# Side-chain preferences of a minibinder against Tilletia dynein light chain

An exposed β-strand edge poses a double chemical problem: a binder must satisfy its backbone hydrogen bonds while fitting side chains to the surfaces on either side. On dynein light chain from Tilletia, those surfaces mix aromatic and aliphatic groups with the charges of a neighboring helix.

Target sequence: MSATNDSLLGSGPQPSGASTSSASTAGVAGLGAGSAGAPPPQPQQQQSAVIKNVDMTEEMQKSVIEIAAAALNQFSVEKDVAAHVKRTLDTQFGPTWHAVVGKNYGSYVTHETRHFIYFYIGPMAFLLWRA

Starting minibinder: SITIIIRYRGIVVEITIEEPGAYMYVILDDGVYVRIELDENGELTVEVEKEDPDEVVEIEVIRN

Folding the sequences together gives this model.
Amino acid sequence: MSATNDSLLGSGPQPSGASTSSASTAGVAGLGAGSAGAPPPQPQQQQSAVIKNVDMTEEMQKSVIEIAAAALNQFSVEKDVAAHVKRTLDTQFGPTWHAVVGKNYGSYVTHETRHFIYFYIGPMAFLLWRA
Amino acid sequence: SITIIIRYRGIVVEITIEEPGAYMYVILDDGVYVRIELDENGELTVEVEKEDPDEVVEIEVIRN
């Protein structure tokens, strides 16, 4: 199993199961109450995505979010993240994908599309769609 | 707030920024990019990068 246990992620949606990284975690820590705890100081395990709006199959959603997460691990500049995600989506699902990647924005795409997703990974917002 | 409308080959993207400190990178196609930043002083930067200089990207900025 990879160090991420994202095989767990691959099965369960993270939002509902806050314990998705549940390498026997949630119930194991056993205590949200253990406030002090080490929990807050765990900087690298936050790859949960928060989906705000979507119009695509769940299978595609999972793939897209995984691609975005991988890009964030590989690149630190939004330009490079966006370029990688867009190109990967074009390759895997066919052209032509468009992307907005950044922080502190609200966004609307004013048209009907068959593939659309708007989600966050941490503070980074991704608006991805195929025209 | 600031609304930025980007038009490219029939694609319309409307981006709303409600607070300073916003940064985003827009990819419209391979070789067609827009970088948008609203800094903490409220100064807006919009930069368009096109590999093909004949591409047309229209930017409209609306301040409220």

Structures and outcomes alike are computed, and none has been confirmed by experiment.

In the starting model, binder strand 2 pairs with target G106 and Y108. Binder strand 3 pairs with target A99, V101 and K103, beside the target helix spanning E78 to D90. All substitutions are in the binder, and each mutant is made from and compared with the incumbent, the best design so far.

## The paired strands

Mutant 1 combines V to F at position 13, I to A at position 27 and E to R at position 49, and the calculation is essentially indifferent. Binder F13 still meets target W129, while A27 keeps its backbone bond to target A99 but no longer reaches target A83. Position 49 loses its salt bridge to target K79. These losses may cost little or be offset, and the starting design is retained.

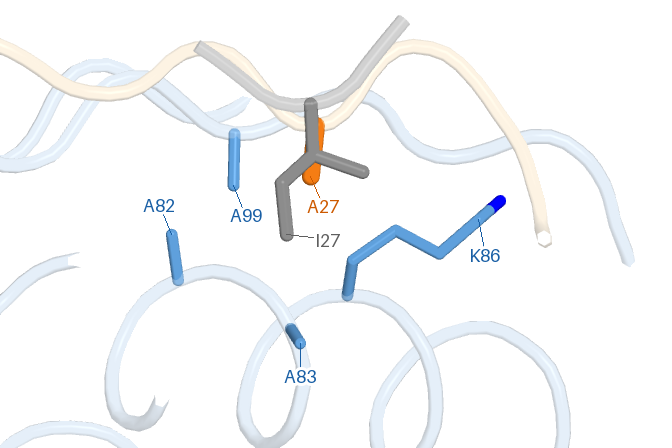
I to A at position 27, with the old side chain in gray, the new one in orange and target A82, A83, K86 and A99 in blue. These views use one predicted model apiece and draw its polar contacts as dashes; the text goes by what most predictions agree on, which may be fewer bonds.

Mutant 2, V to S at position 13 with E to Q at position 14, is disfavored by the calculation. Binder Q14 keeps the backbone bond to target Y108 and adds packing there, and S13 stays against target W129. A hydroxyl may suit that indole less well than valine's methyl groups do, although the two substitutions are not separated.

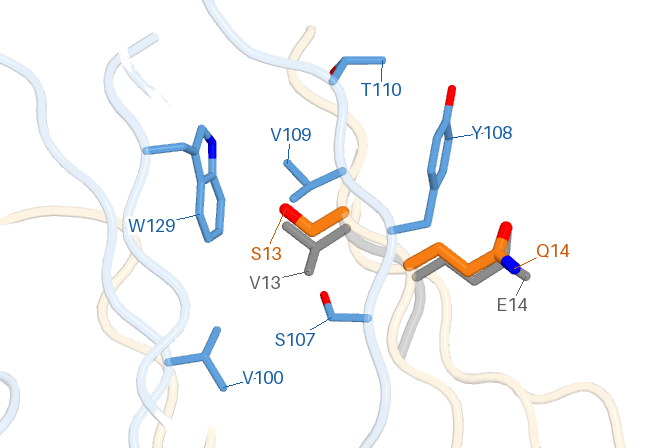
V to S at position 13 and E to Q at position 14, near target Y108, V109 and W129.

Mutant 3 carries Y to W at position 25 and is strongly favored by the calculation. Like the tyrosine, the tryptophan lies against target E78 and K79 and bonds through its backbone to target V101. The larger ring plausibly covers more of the aliphatic stems of the two charged residues. Binder I27 gains packing with target A99 and binder Y33 with target K79, while binder I15 leaves target Y105. This mutant becomes the incumbent.

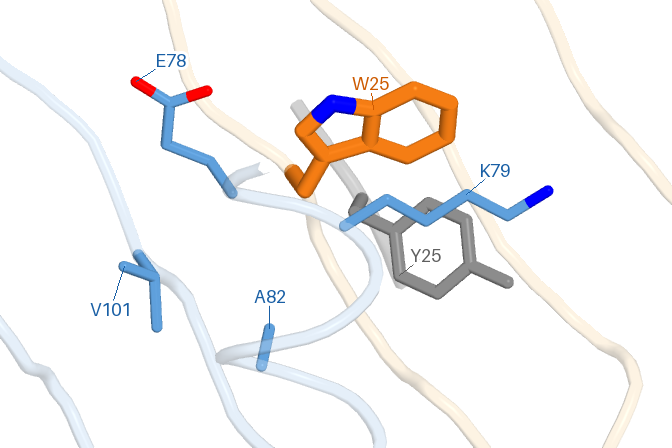
Y to W at position 25, beside target E78, K79, A82 and V101.

## The sheet face and the adjoining helix

In mutant 4, I to N at position 11 and M to Q at position 24 are together strongly disfavored. Binder I11 rests against target H98, whereas N11 only grazes it. Q24 keeps the methionine's neighbors, target V100 and Y105, but brings an amide to a largely nonpolar patch, where shedding water is probably costly.

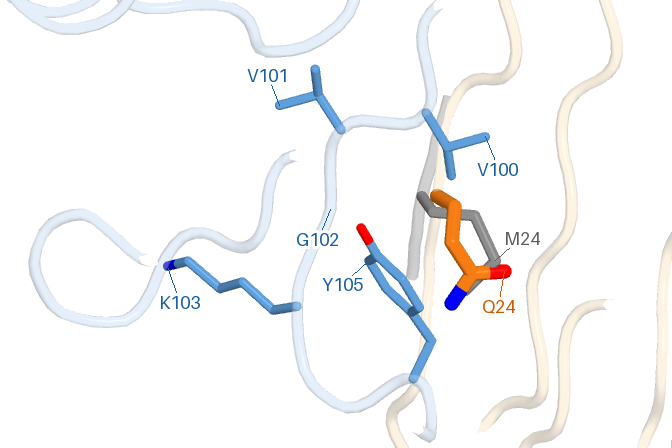
M to Q at position 24, with target V100, V101 and Y105.

Mutant 5, I to Q at position 11, ranks level with the incumbent and is not carried forward. Glutamine preserves the contact with target H98, so this position can accept a polar residue. That casts suspicion on Q24 in the previous mutant, without clearing the shorter N11.

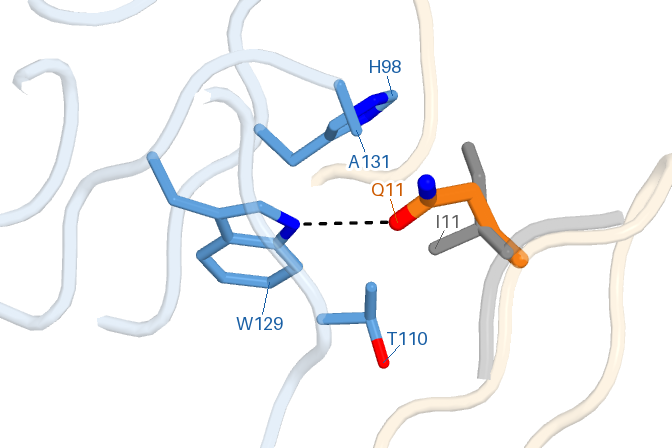
I to Q at position 11, near target H98, W129 and A131.

I to Y at position 27, mutant 6, is neither favored nor disfavored. The ring retains contact with target A82, A83 and K86, and the backbone bond to target A99 persists, though packing there is lost. Binder D30 also loses a salt bridge to target R87. The site appears to admit bulk without rewarding it, and binder I27 stays.

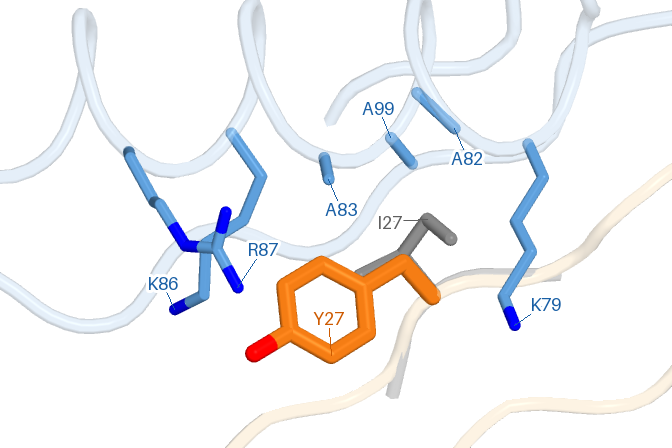
I to Y at position 27, beside target A82, A83, K86 and A99.

Mutant 7 joins V to L at position 13, E to S at position 14 and L to R at position 28, and the calculation disfavors it by a wide margin. The first two positions keep their contacts, but R28 loses the backbone hydrogen bond to target H98. Binder I11 and I27 lose packing as well. A long, charged side chain may unsettle this end of the interface, though its effect is not isolated.

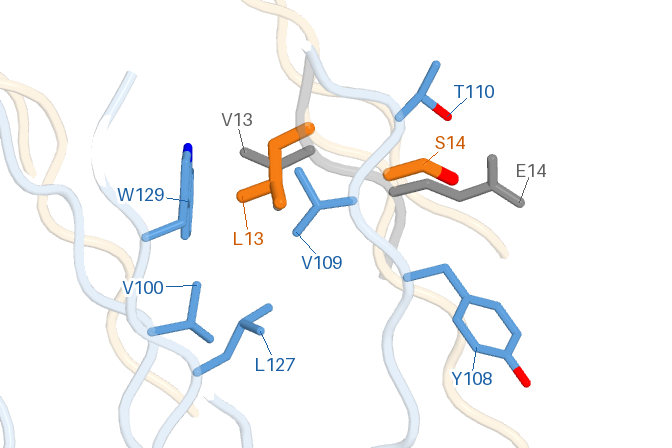
V to L at position 13 and E to S at position 14, with target Y108, V109 and W129.

Mutant 8, I to F at position 11 plus L to F at position 28, is also heavily disfavored. Both rings add contacts, F11 with target A131 and F28 with target H98 and W129. However, binder I27 loses packing with target A83 and A99, and binder D29 loses its salt bridge to target K86. Two rings crowding the same histidine may displace the end of strand 3.

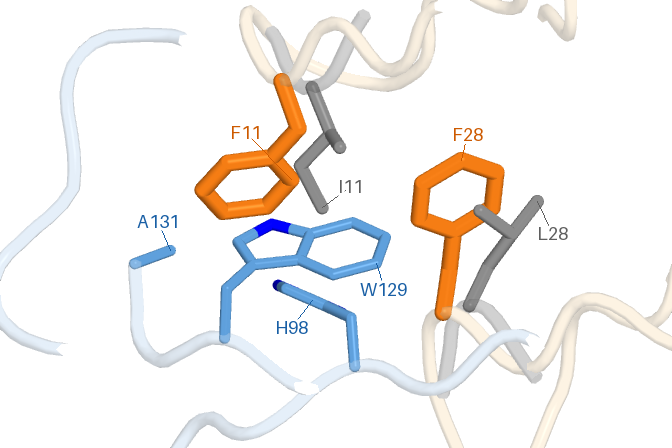
L to F at position 28 and I to F at position 11, around target H98, W129 and A131.

## The flanks of the interface

Y to K at position 33 leaves mutant 9 about even with the incumbent, which is kept. The lysine still touches target K79 but lacks the tyrosine's hydrogen bond to target R87. Salt bridges from binder D29 and D30 to the helix also disappear, suggesting that these polar links contribute little on balance.

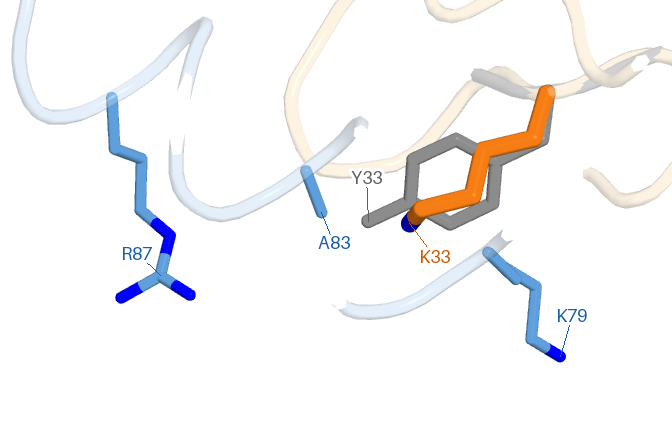
Y to K at position 33, near target K79, A83 and R87.

Mutant 10 makes the substitution A to G at position 22, which the calculation disfavors. Alanine sits against target N104, while glycine only brushes target K103 and N104. Both the missing methyl group and a more flexible strand could contribute.

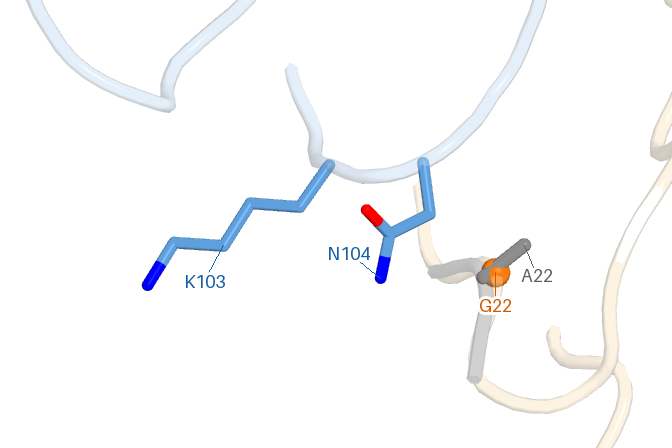
A to G at position 22, beside target K103 and N104.

With E to R at position 14, V to M at position 26 and L to F at position 28, mutant 11 is disfavored. Binder R14 maintains backbone pairing with target Y108, M26 remains on target V100, and F28 adds packing with target H98 and W129. As in mutant 8, binder D29 loses its bridge to target K86. The recurrence hints at a poor fit for F28, but neither mutant tests it alone.

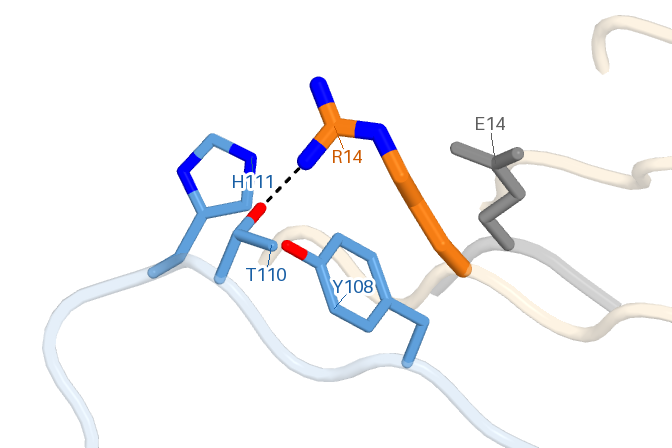
E to R at position 14, with target Y108, T110 and H111.

Mutant 12 pairs T to I at position 16 with I to V at position 27 and is favored by the calculation. Binder I16 keeps the backbone bond to target G106 and adds a nonpolar contact with target Y108. The smaller V27 gives up packing with target A83 and A99 but holds its backbone bond and its contacts with target A82 and K86. Both residues are β-branched, which suits a strand, and their shares of the gain are unknown. Both enter the incumbent.

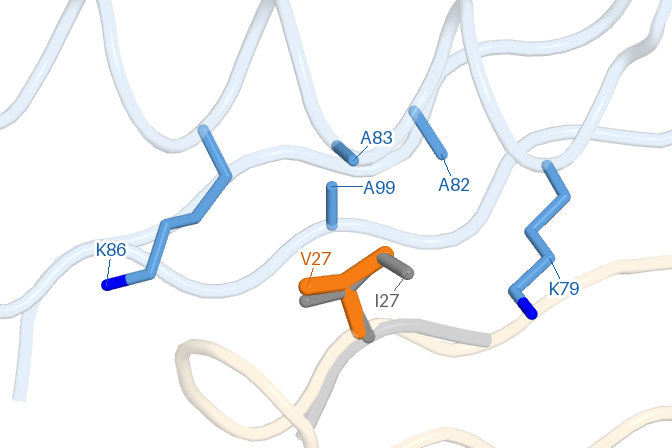
I to V at position 27, beside target A82, A83, K86 and A99.

Y to W at position 33, in mutant 13, is disfavored by the calculation. Either ring leans on target K79, and the contacts do not explain the difference.

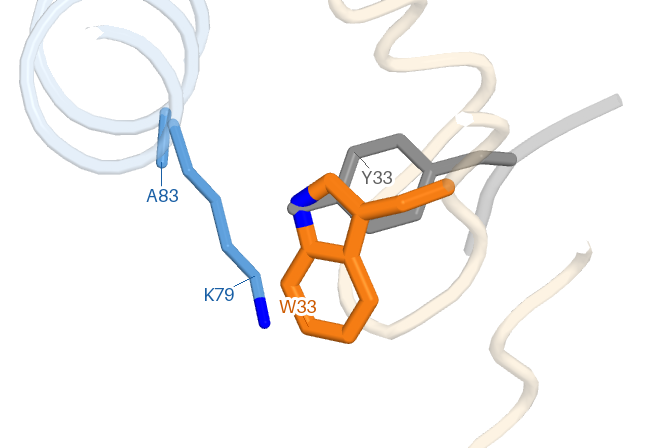
Y to W at position 33, near target K79 and A83.

Mutant 14 introduces I to E at position 16, G to N at position 21 and Y to L at position 23, a set that the calculation disfavors. Binder E16 trades packing against target Y108 for hydrogen bonds to target S107. N21 preserves the backbone bond to target N104, while L23 loses the tyrosine's contact with target E78. The added polar bonds apparently fail to make up for the lost surface coverage.

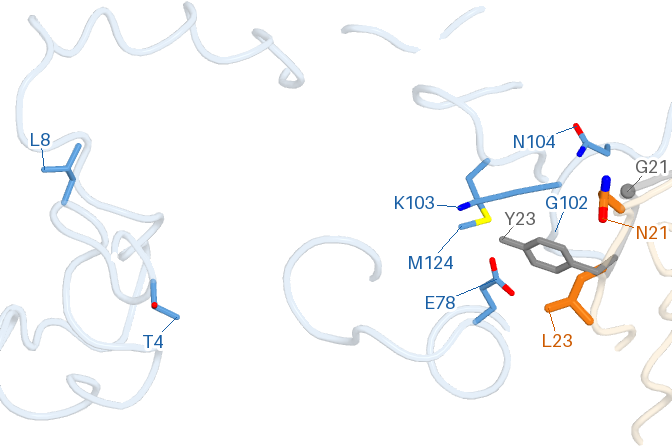
Y to L at position 23 and G to N at position 21, with target E78, K103 and N104.

## Strand 2 and the helix-facing side chains

Mutant 15 contains I to L at position 11, E to I at position 14 and I to T at position 59, and it is favored. Binder L11 reaches target W129 as well as H98. Whereas E14 makes only glancing contact in the incumbent, I14 lies against target Y108 and forms backbone bonds to target S107 and Y108. Position 59 has no stable target contact before or after. A better-seated strand 2 is a reasonable inference, and all three substitutions are carried forward.

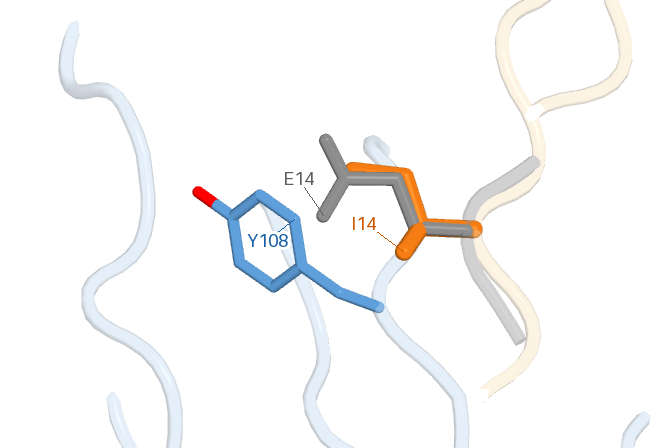
E to I at position 14 beside target Y108, with the old binder superimposed on the new pose.

In mutant 16, V to F at position 13, W to I at position 25 and D to Q at position 30 are strongly disfavored by the calculation. Binder F13 exchanges target V109 for H98, and Q30 removes a like-charge approach to target D90. I25 still meets target E78 and K79, but with a much smaller side chain, and binder I15 and I16 lose packing. Given mutant 3, removal of the indole is the likeliest cause, although the others may contribute.

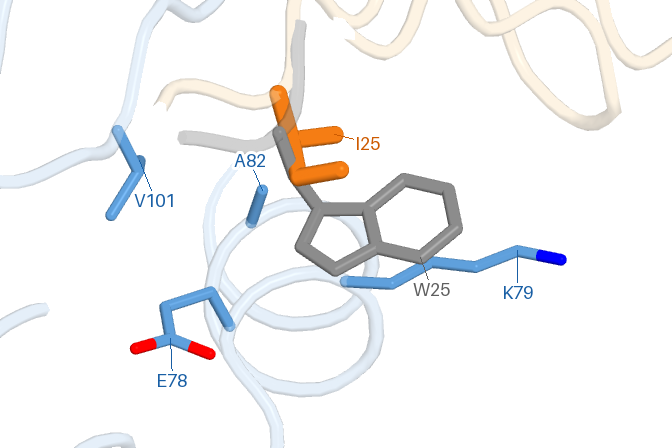
W to I at position 25, near target E78, K79, A82 and V101.

Mutant 17, L to F at position 11, is disfavored. Phenylalanine keeps the contact with target H98 but loses target W129, suggesting that a flat ring fits between them less well than branched leucine.

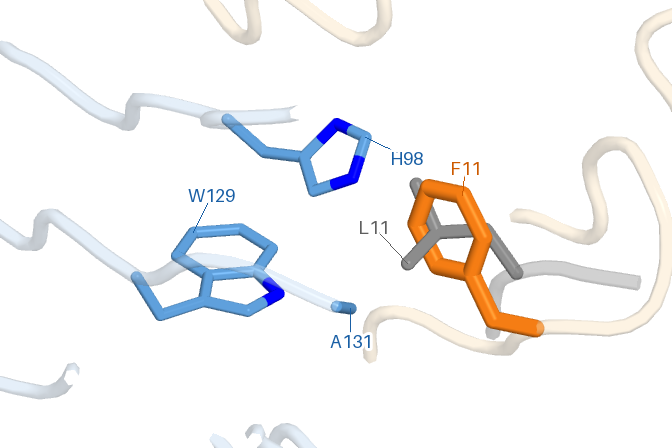
L to F at position 11, with target H98, W129 and A131.

## The whole interface

The best design is mutant 15, which the calculation strongly favors over the start. It differs from the start by carrying L11, I14, I16, W25, V27 and T59.

Final sequence: SITIIIRYRGLVVIIIIEEPGAYMWVVLDDGVYVRIELDENGELTVEVEKEDPDEVVETEVIRN

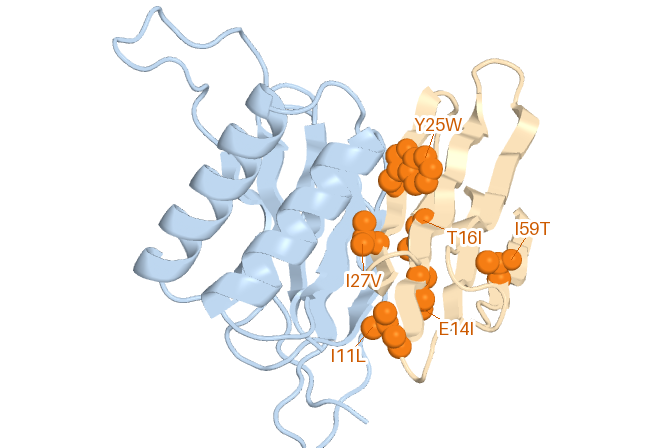
The final complex, with the target in pale blue, the binder in pale orange and side chains that differ from the start as orange spheres.

The predictions favor a binder that keeps strands 2 and 3 paired with the target and lines them with well-fitted, mostly nonpolar side chains. The clearest preference is for tryptophan at position 25, over target E78 and K79. Along strand 2, the favored set is aliphatic: L11 and V13 near target W129, and I14 and I16 along target G106 to Y108, although this evidence comes mostly from combined substitutions. On strand 3, alanine is preferred to glycine at position 22, and position 27 accepts several sizes. The best design also keeps Y23 against target E78, and M24 and V26 against target V100.

The predictions argue against phenylalanine at position 11 and tryptophan at position 33. With less certainty, they discourage polar residues at positions 13 and 24, a smaller aliphatic residue at position 25, and arginine or phenylalanine at position 28. Salt bridges to the target helix appear more expendable than the fit of the side chains along the paired strands.